The binder covers a surface of a YqcC-like domain-containing protein from Gammaproteobacteria where helices and loops meet, mixing aromatic and aliphatic side chains with polar and charged ones. Every structure and binding effect described here is inferred by computation, not observed in an experiment.

The target: MNQTFSGHHTLADLLIALQISLQDSGLWECEQPNHEALQSQQPFCIDTMSFEQWLRYVMIEKFKDLLQSGSALPNRCHISPMAEEAFKGDDSVDLSRIIECLDQIDQHLSGQ

The starting design, a 66-residue minibinder: DFFNFFLLPMIFFMLKKDKKKARKILEKRGYTDVDWDKLFEVYELYENGKISNEEFYEKVKEIFEQ

The two are predicted to dock like this:
Amino acid sequence: MNQTFSGHHTLADLLIALQISLQDSGLWECEQPNHEALQSQQPFCIDTMSFEQWLRYVMIEKFKDLLQSGSALPNRCHISPMAEEAFKGDDSVDLSRIIECLDQIDQHLSGQ
Amino acid sequence: DFFNFFLLPMIFFMLKKDKKKARKILEKRGYTDVDWDKLFEVYELYENGKISNEEFYEKVKEIFEQ
Repeated sequence: MNQTFSGHHTLADLLIALQISLQDSGLWECEQPNHEALQSQQPFCIDTMSFEQWLRYVMIEKFKDLLQSGSALPNRCHISPMAEEAFKGDDSVDLSRIIECLDQIDQHLSGQ
Repeated sequence: DFFNFFLLPMIFFMLKKDKKKARKILEKRGYTDVDWDKLFEVYELYENGKISNEEFYEKVKEIFEQ
């Protein structure tokens, strides 16, 4: 059974791996969403930016905030299906690694 | 709120892309007691501008927390 520090440490490692996979695929170098998009109250800005922008500037930042504050981690996470659908039909290199990292994050959080 | 941050974006994104696939994925993830007809109705109301963001949140949350 995972303890709070072990679970946070694992998530931190998975976020690093996710960033590296996004960098290797060229998706990390996306433009910061404009100020208005970041202040959207619509479903967590998912409708106002690209999926890779949402990953970098919304999801990853939220997880970093939780880790830095020592807050409880969510016990439900389903980001991998979002990524599969968002990148569907895209022939970019290394999308499989991105999906694998997101699956690991989903499984880690959902197994807690 | 974890529902608003992690479940609602996935529900919205998947419904926008493919409602049938969204249902299959969520059922595989254990969401088998969902009133899908109601969910699709609520989604259509939201997409047509008939309900606010806040109303959409609340109705979807009710559907998944029944």

Each round mutates the running best and is compared with it. Mutated positions always belong to the binder, and the residues they contact belong to the target.

In round 1, is weaker binding expected from Phe2 to Ser with Asn53 to Tyr?

Result: No, better binding is predicted, and both mutations are kept. Asn53 only grazes the target, whereas the broader tyrosine rests against its loop residues Gln42 and Pro43. That may outweigh losing Phe2's packing against target Leu73 and Pro74, though neither mutation is tested alone.

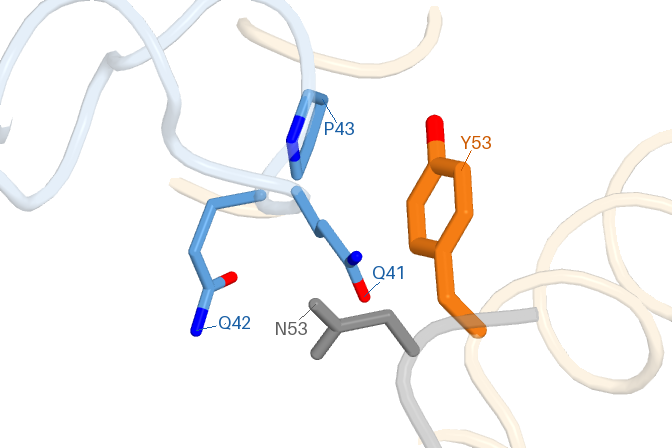
Asn53 to Tyr beside target Gln41, Gln42 and Pro43, with the old side chain gray, the new one orange and target residues blue. Throughout, dashed lines are the polar contacts of just the one model drawn; the text counts only contacts that most of the models share.

In round 2, which way do Asn4 to Phe and Phe12 to Tyr shift predicted affinity?

Result: Neither way; predicted affinity is about the same, so the running best stands. Tyr12 adds contact with target Asp47, while Phe4 meets target Phe44 less closely than asparagine does. The effects may cancel, or both may be small.

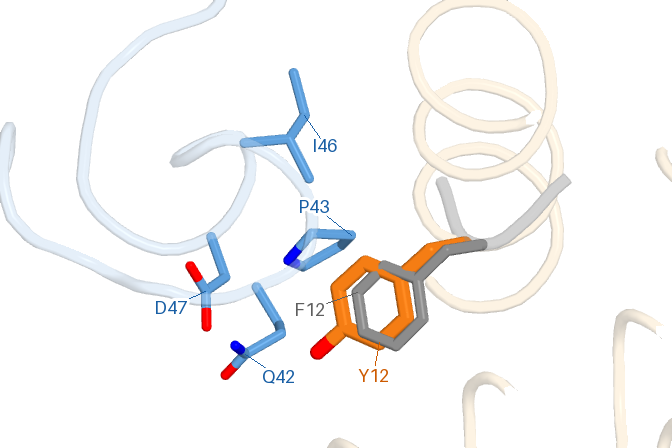
Phe12 to Tyr near target Pro43, Ile46 and Asp47.

Should we expect round 3, Met10 to Phe with Phe12 to Tyr, to boost binding?

Result: Yes, a boost is predicted, and both carry forward. Phe10 keeps methionine's contacts with target His78 and Met82 and adds Pro81, a good partner for a flat ring. Tyr12's hydroxyl now hydrogen-bonds to target Asp47. Either could contribute.

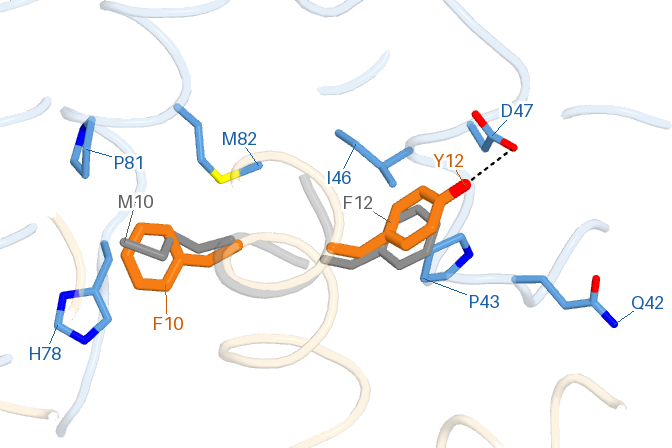
Phe12 to Tyr and Met10 to Phe, with target Asp47, His78, Pro81 and Met82.

Are Leu8 to His, Arg29 to Lys and Tyr53 to Asp harmful or helpful in round 4?

Result: Very harmful, by prediction, and they are discarded. The variant cannot be placed reliably on the target, so its contacts are unknown. At stake are the packing of Leu8 and Tyr53 against target Pro43, and Arg29's hydrogen bond to His78 and salt bridge to Asp106.

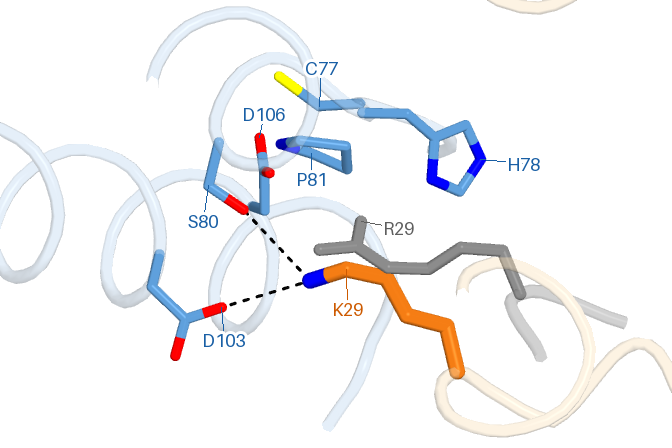
Arg29 to Lys, with target His78, Pro81 and Asp106.

Would round 5, Phe10 to Tyr with Phe13 to Asn, be a gain or a loss?

Result: A large predicted loss, with no dependable model of the complex, so neither is kept. In the running best both rings touch target Met82, and Phe13 also reaches Ile46, Phe51 and Ala86. Adding polarity and removing a ring probably suits this greasy patch poorly.

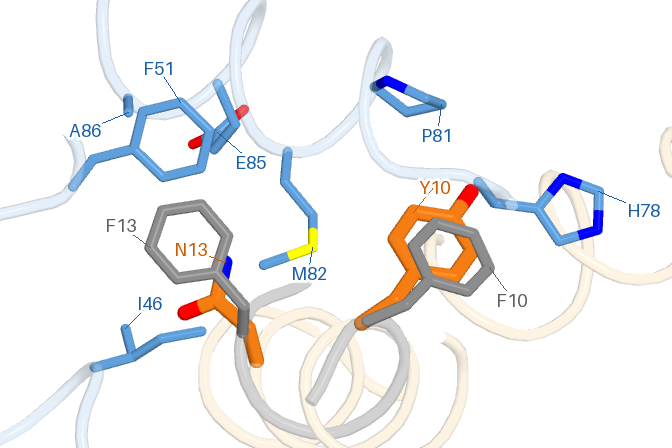
Phe10 to Tyr and Phe13 to Asn, with target Ile46, Phe51, Met82 and Ala86.

Can you tell whether round 6, Phe10 to Met, Tyr12 to Leu and Tyr53 to Asp, is likely to hurt?

Result: Yes, it is predicted to hurt, and the running best stays. Met10 loses target Pro81, Leu12 loses Ile46 and the hydrogen bond to Asp47, and Asp53 merely brushes Gln41. Replacing these rings apparently leaves too much surface uncovered.

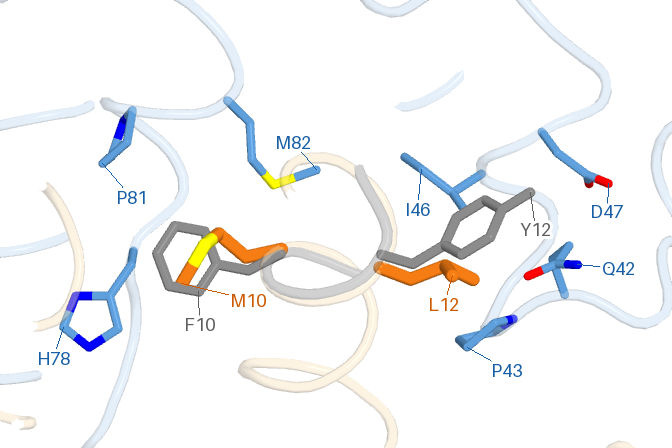
Phe10 to Met and Tyr12 to Leu, with target Pro43, Ile46, Asp47 and Pro81.

In round 7, is weaker binding expected from Phe5 to Asp, Met14 to Gln and Tyr53 to Phe?

Result: Yes, weaker binding is predicted, and the set is dropped. Asp5 gains a salt bridge with target Lys62, and Gln14 trades packing for a hydrogen bond to Pro81's backbone. However, Phe53 lacks the hydroxyl that bonds to Gln41's backbone, and binder Tyr12 loses its bond to Asp47. The new polar pairs may not repay these losses.

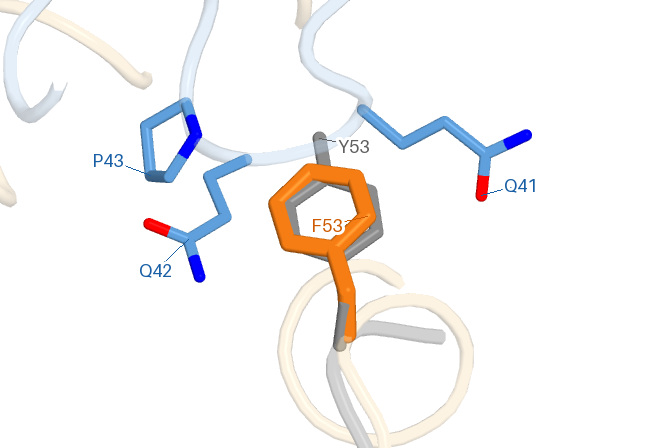
Tyr53 to Phe beside target Gln41, Gln42 and Pro43.

Which way does predicted affinity move in round 8, with Leu7 to Ile and Tyr43 to Phe?

Result: Neither way appreciably, by prediction, so nothing is adopted. Ile7 sits more snugly against target Arg76, while binder position 43 makes no lasting contact with either ring. Both mutations are chemically conservative.

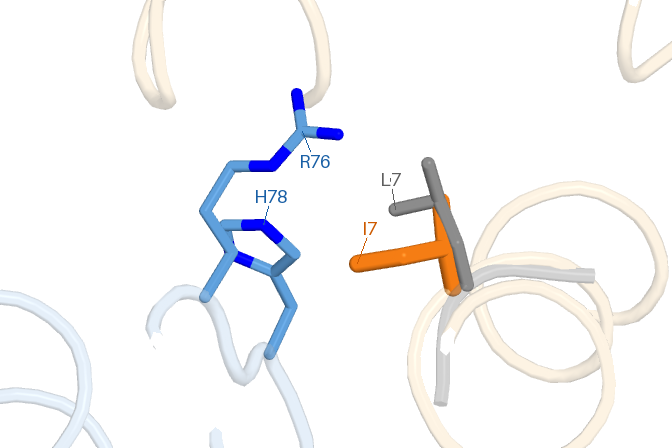
Leu7 to Ile near target Arg76 and His78.

Should we expect a boost from round 9, Met14 to Phe, Arg29 to Tyr and Tyr53 to Asn?

Result: Yes, a boost is expected, and all three are kept. Phe14 adds target Met82 to its contacts with Pro81 and Glu85. Tyr29 stays against His78 and Pro81 but gives up arginine's hydrogen bond and salt bridge, and Asn53 retains only Gln41. Aromatic packing around target Pro81 and Met82 may outweigh those sacrifices.

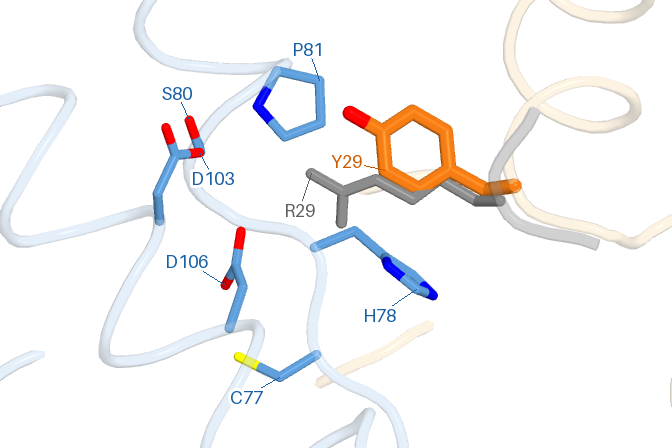
Arg29 to Tyr, with target His78, Pro81 and Asp106.

Is round 10, Phe3 to Pro, Pro9 to Gln and Asp18 to Gly, harmful or helpful?

Result: Helpful, by prediction, and all three carry forward. Where Pro9 leans on target Phe44, glutamine's amide hydrogen-bonds to Trp54 and the backbone of Ile46. Binder Phe6 also gains target Trp54 and Ile79. Positions 3 and 18 make little or no contact, but could influence the binder's shape.

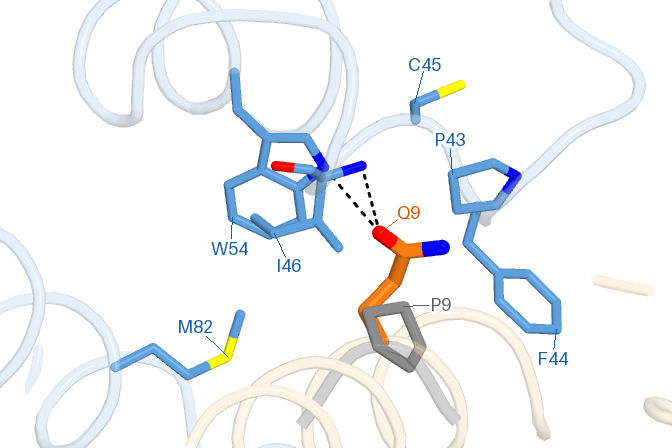
Pro9 to Gln among target Phe44, Ile46 and Trp54.

Would Phe6 to Trp, Leu7 to Gln and Gln9 to Phe be a gain or a loss in round 11?

Result: A predicted loss, so they are set aside. Phe9 finds hydrophobic neighbours but cannot make glutamine's hydrogen bonds, a plausible cost. Trp6 loses target Ile79, while Gln7 remains against Arg76.

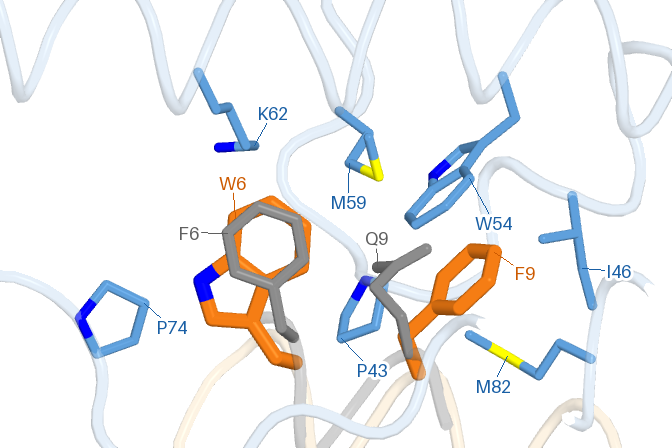
Phe6 to Trp and Gln9 to Phe, with target Ile46, Trp54, Met59 and Pro74.

Would you say round 12, Phe6 to Trp, Leu7 to Asp and Phe64 to Val, hurts the interaction?

Result: No, the predicted interaction stays about the same, and the running best holds. Trp6 keeps all of phenylalanine's partners here, suggesting the pocket can accept a larger ring. Asp7 gains a salt bridge with target Arg76, perhaps offsetting the lost hydrogen bond from binder position 64's backbone to that arginine.

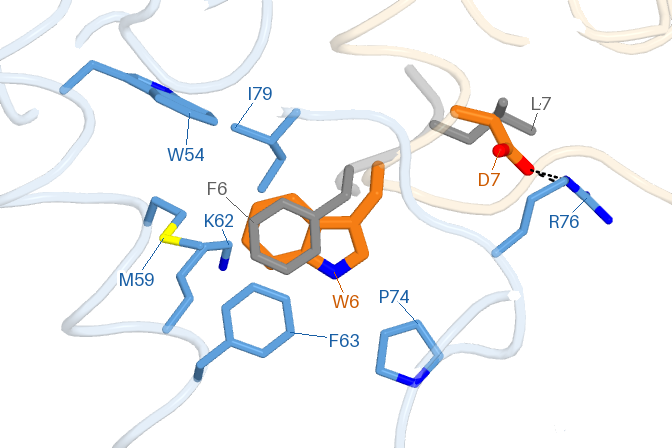
Phe6 to Trp and Leu7 to Asp, with target Trp54, Phe63, Arg76 and Ile79.

In round 13, is weaker binding expected from Phe10 to Leu with Tyr46 to Thr?

Result: Yes, weaker binding is predicted, and neither is kept. Leucine, like methionine earlier, misses target Pro81, which supports a preference for phenylalanine here. Binder position 46 also loses its light touch on target Gln42 and Phe44, so the cause is not isolated.

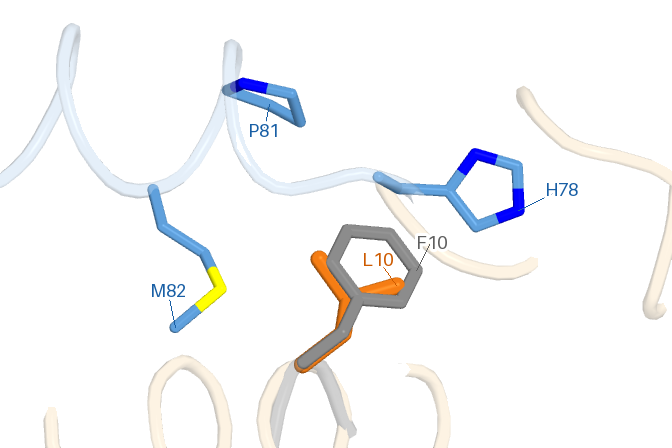
Phe10 to Leu beside target His78, Pro81 and Met82.

In which direction does round 14, Gln9 to Pro with Phe14 to Met, shift predicted affinity?

Result: Downward, by prediction, so both reversions are dropped. Proline forfeits the hydrogen bonds to target Ile46 and Trp54. Met14 keeps phenylalanine's partners, so the contacts point toward position 9 without proving it responsible.

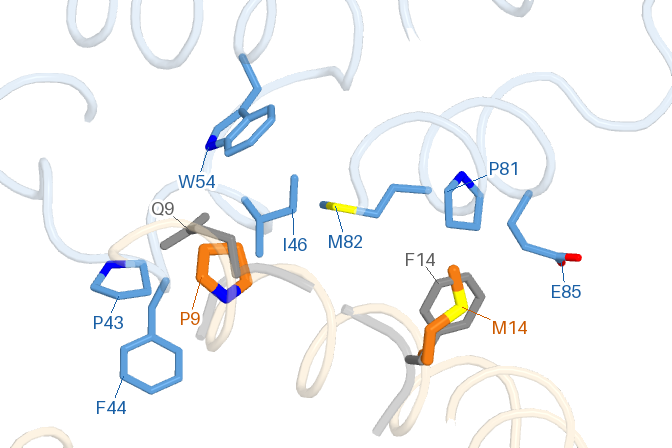
Gln9 to Pro and Phe14 to Met, with target Ile46, Trp54, Pro81 and Met82.

Should we expect Leu7 to Thr, Phe13 to Glu and Lys17 to Asn to boost binding in round 15?

Result: No, expect a steep decline; none is adopted. Glu13 keeps target Met82 but loses Ile46, Glu85 and Ala86, while Thr7 and Asn17 scarcely reach Arg76 and Glu85, respectively. Placing a negative charge on a hydrophobic patch beside Glu85, while removing a nearby lysine, is probably costly.

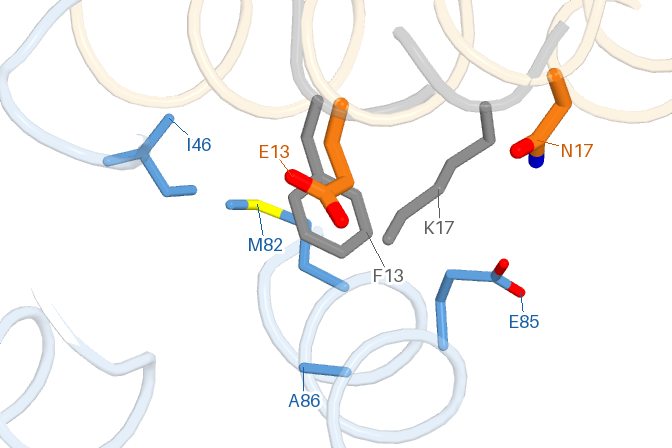
Phe13 to Glu and Lys17 to Asn, with target Ile46, Met82, Glu85 and Ala86.

Are Tyr12 to Lys and Phe40 to Tyr harmful or helpful in round 16?

Result: Very harmful, by prediction, and both are discarded. Lysine might seem a natural partner for target Asp47, yet position 12 leaves Phe44 and Asp47 for Gln41 and Pro43, and the whole binder shifts. Position 40 has no stable target contact, so any effect there is presumably indirect.

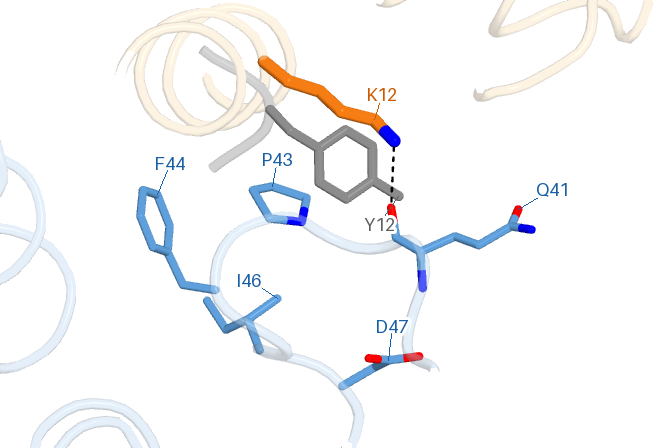
Tyr12 to Lys among target Gln41, Pro43, Phe44 and Asp47.

Would round 17, Tyr29 to Lys with Asn53 to Glu, be a gain or a loss?

Result: A large predicted loss, leaving the running best in place. Lys29 holds target His78 but loses Pro81, position 53 moves from Gln42 to Gln41, and the binder settles differently. As in round 4, lysine at 29 accompanies an acid at 53, so their effects cannot be separated.

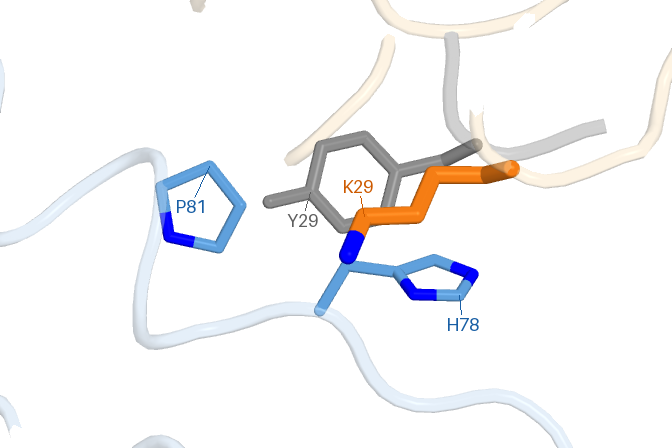
Tyr29 to Lys beside target His78 and Pro81.

Can you judge whether Phe5 to Gly, Lys17 to His and Tyr46 to Val hurt the interaction in round 18?

Result: Yes, they are predicted to hurt, and are not kept. Glycine abandons Phe5's contacts with target Val58 and Lys62 and may loosen the binder's helix. His17 still meets Glu85, while Val46 loses tyrosine's faint contacts.

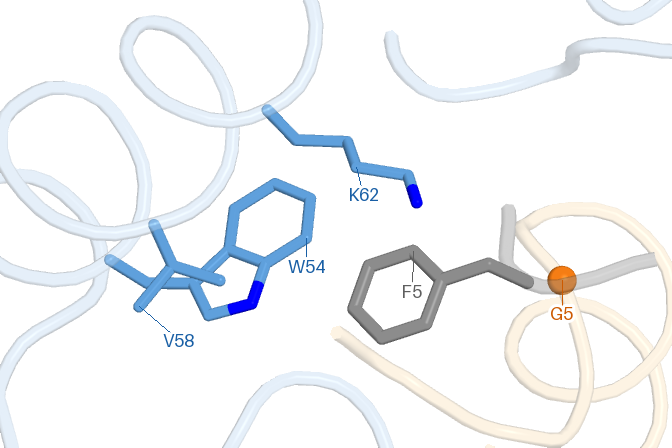
Phe5 to Gly near target Trp54, Val58 and Lys62.

The overall best comes from round 10 and is predicted to bind far better than the start, with a confidently modelled interface. It carries Phe2 to Ser, Phe3 to Pro, Pro9 to Gln, Met10 to Phe, Phe12 to Tyr, Met14 to Phe, Asp18 to Gly and Arg29 to Tyr; position 53 is asparagine again.

Its sequence: DSPNFFLLQFIYFFLKKGKKKARKILEKYGYTDVDWDKLFEVYELYENGKISNEEFYEKVKEIFEQ

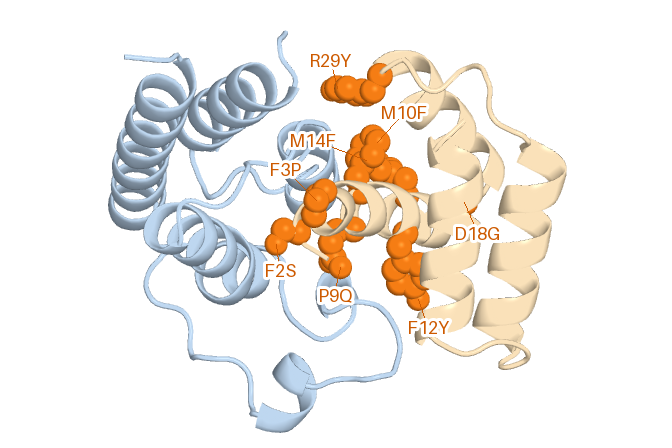
The whole final complex, with the target pale blue, the binder pale orange and side chains that differ from the start as orange spheres.

What does this target want? The predictions favor an aromatic face on the binder's first helix: Phe5 against target Val58 and Lys62, Phe6 in the pocket around Trp54 and Phe63, and Phe10, Phe13 and Phe14 surrounding Met82. Within that face, they favor Gln9 hydrogen-bonding to target Trp54 and the Ile46 backbone. At the edges, the favored design lays Tyr12 against target Phe44 and Asp47, lays Tyr29 against His78 and Pro81, and pairs binder Lys16 and Lys21 with target Asp47 and Glu85.

The predictions disfavor designs with polar or acidic residues at binder position 13, lysine at 12 or 29, an acid at 53, or no ring at 5 or 10. Because the mutations come in groups, each of these preferences remains an inference.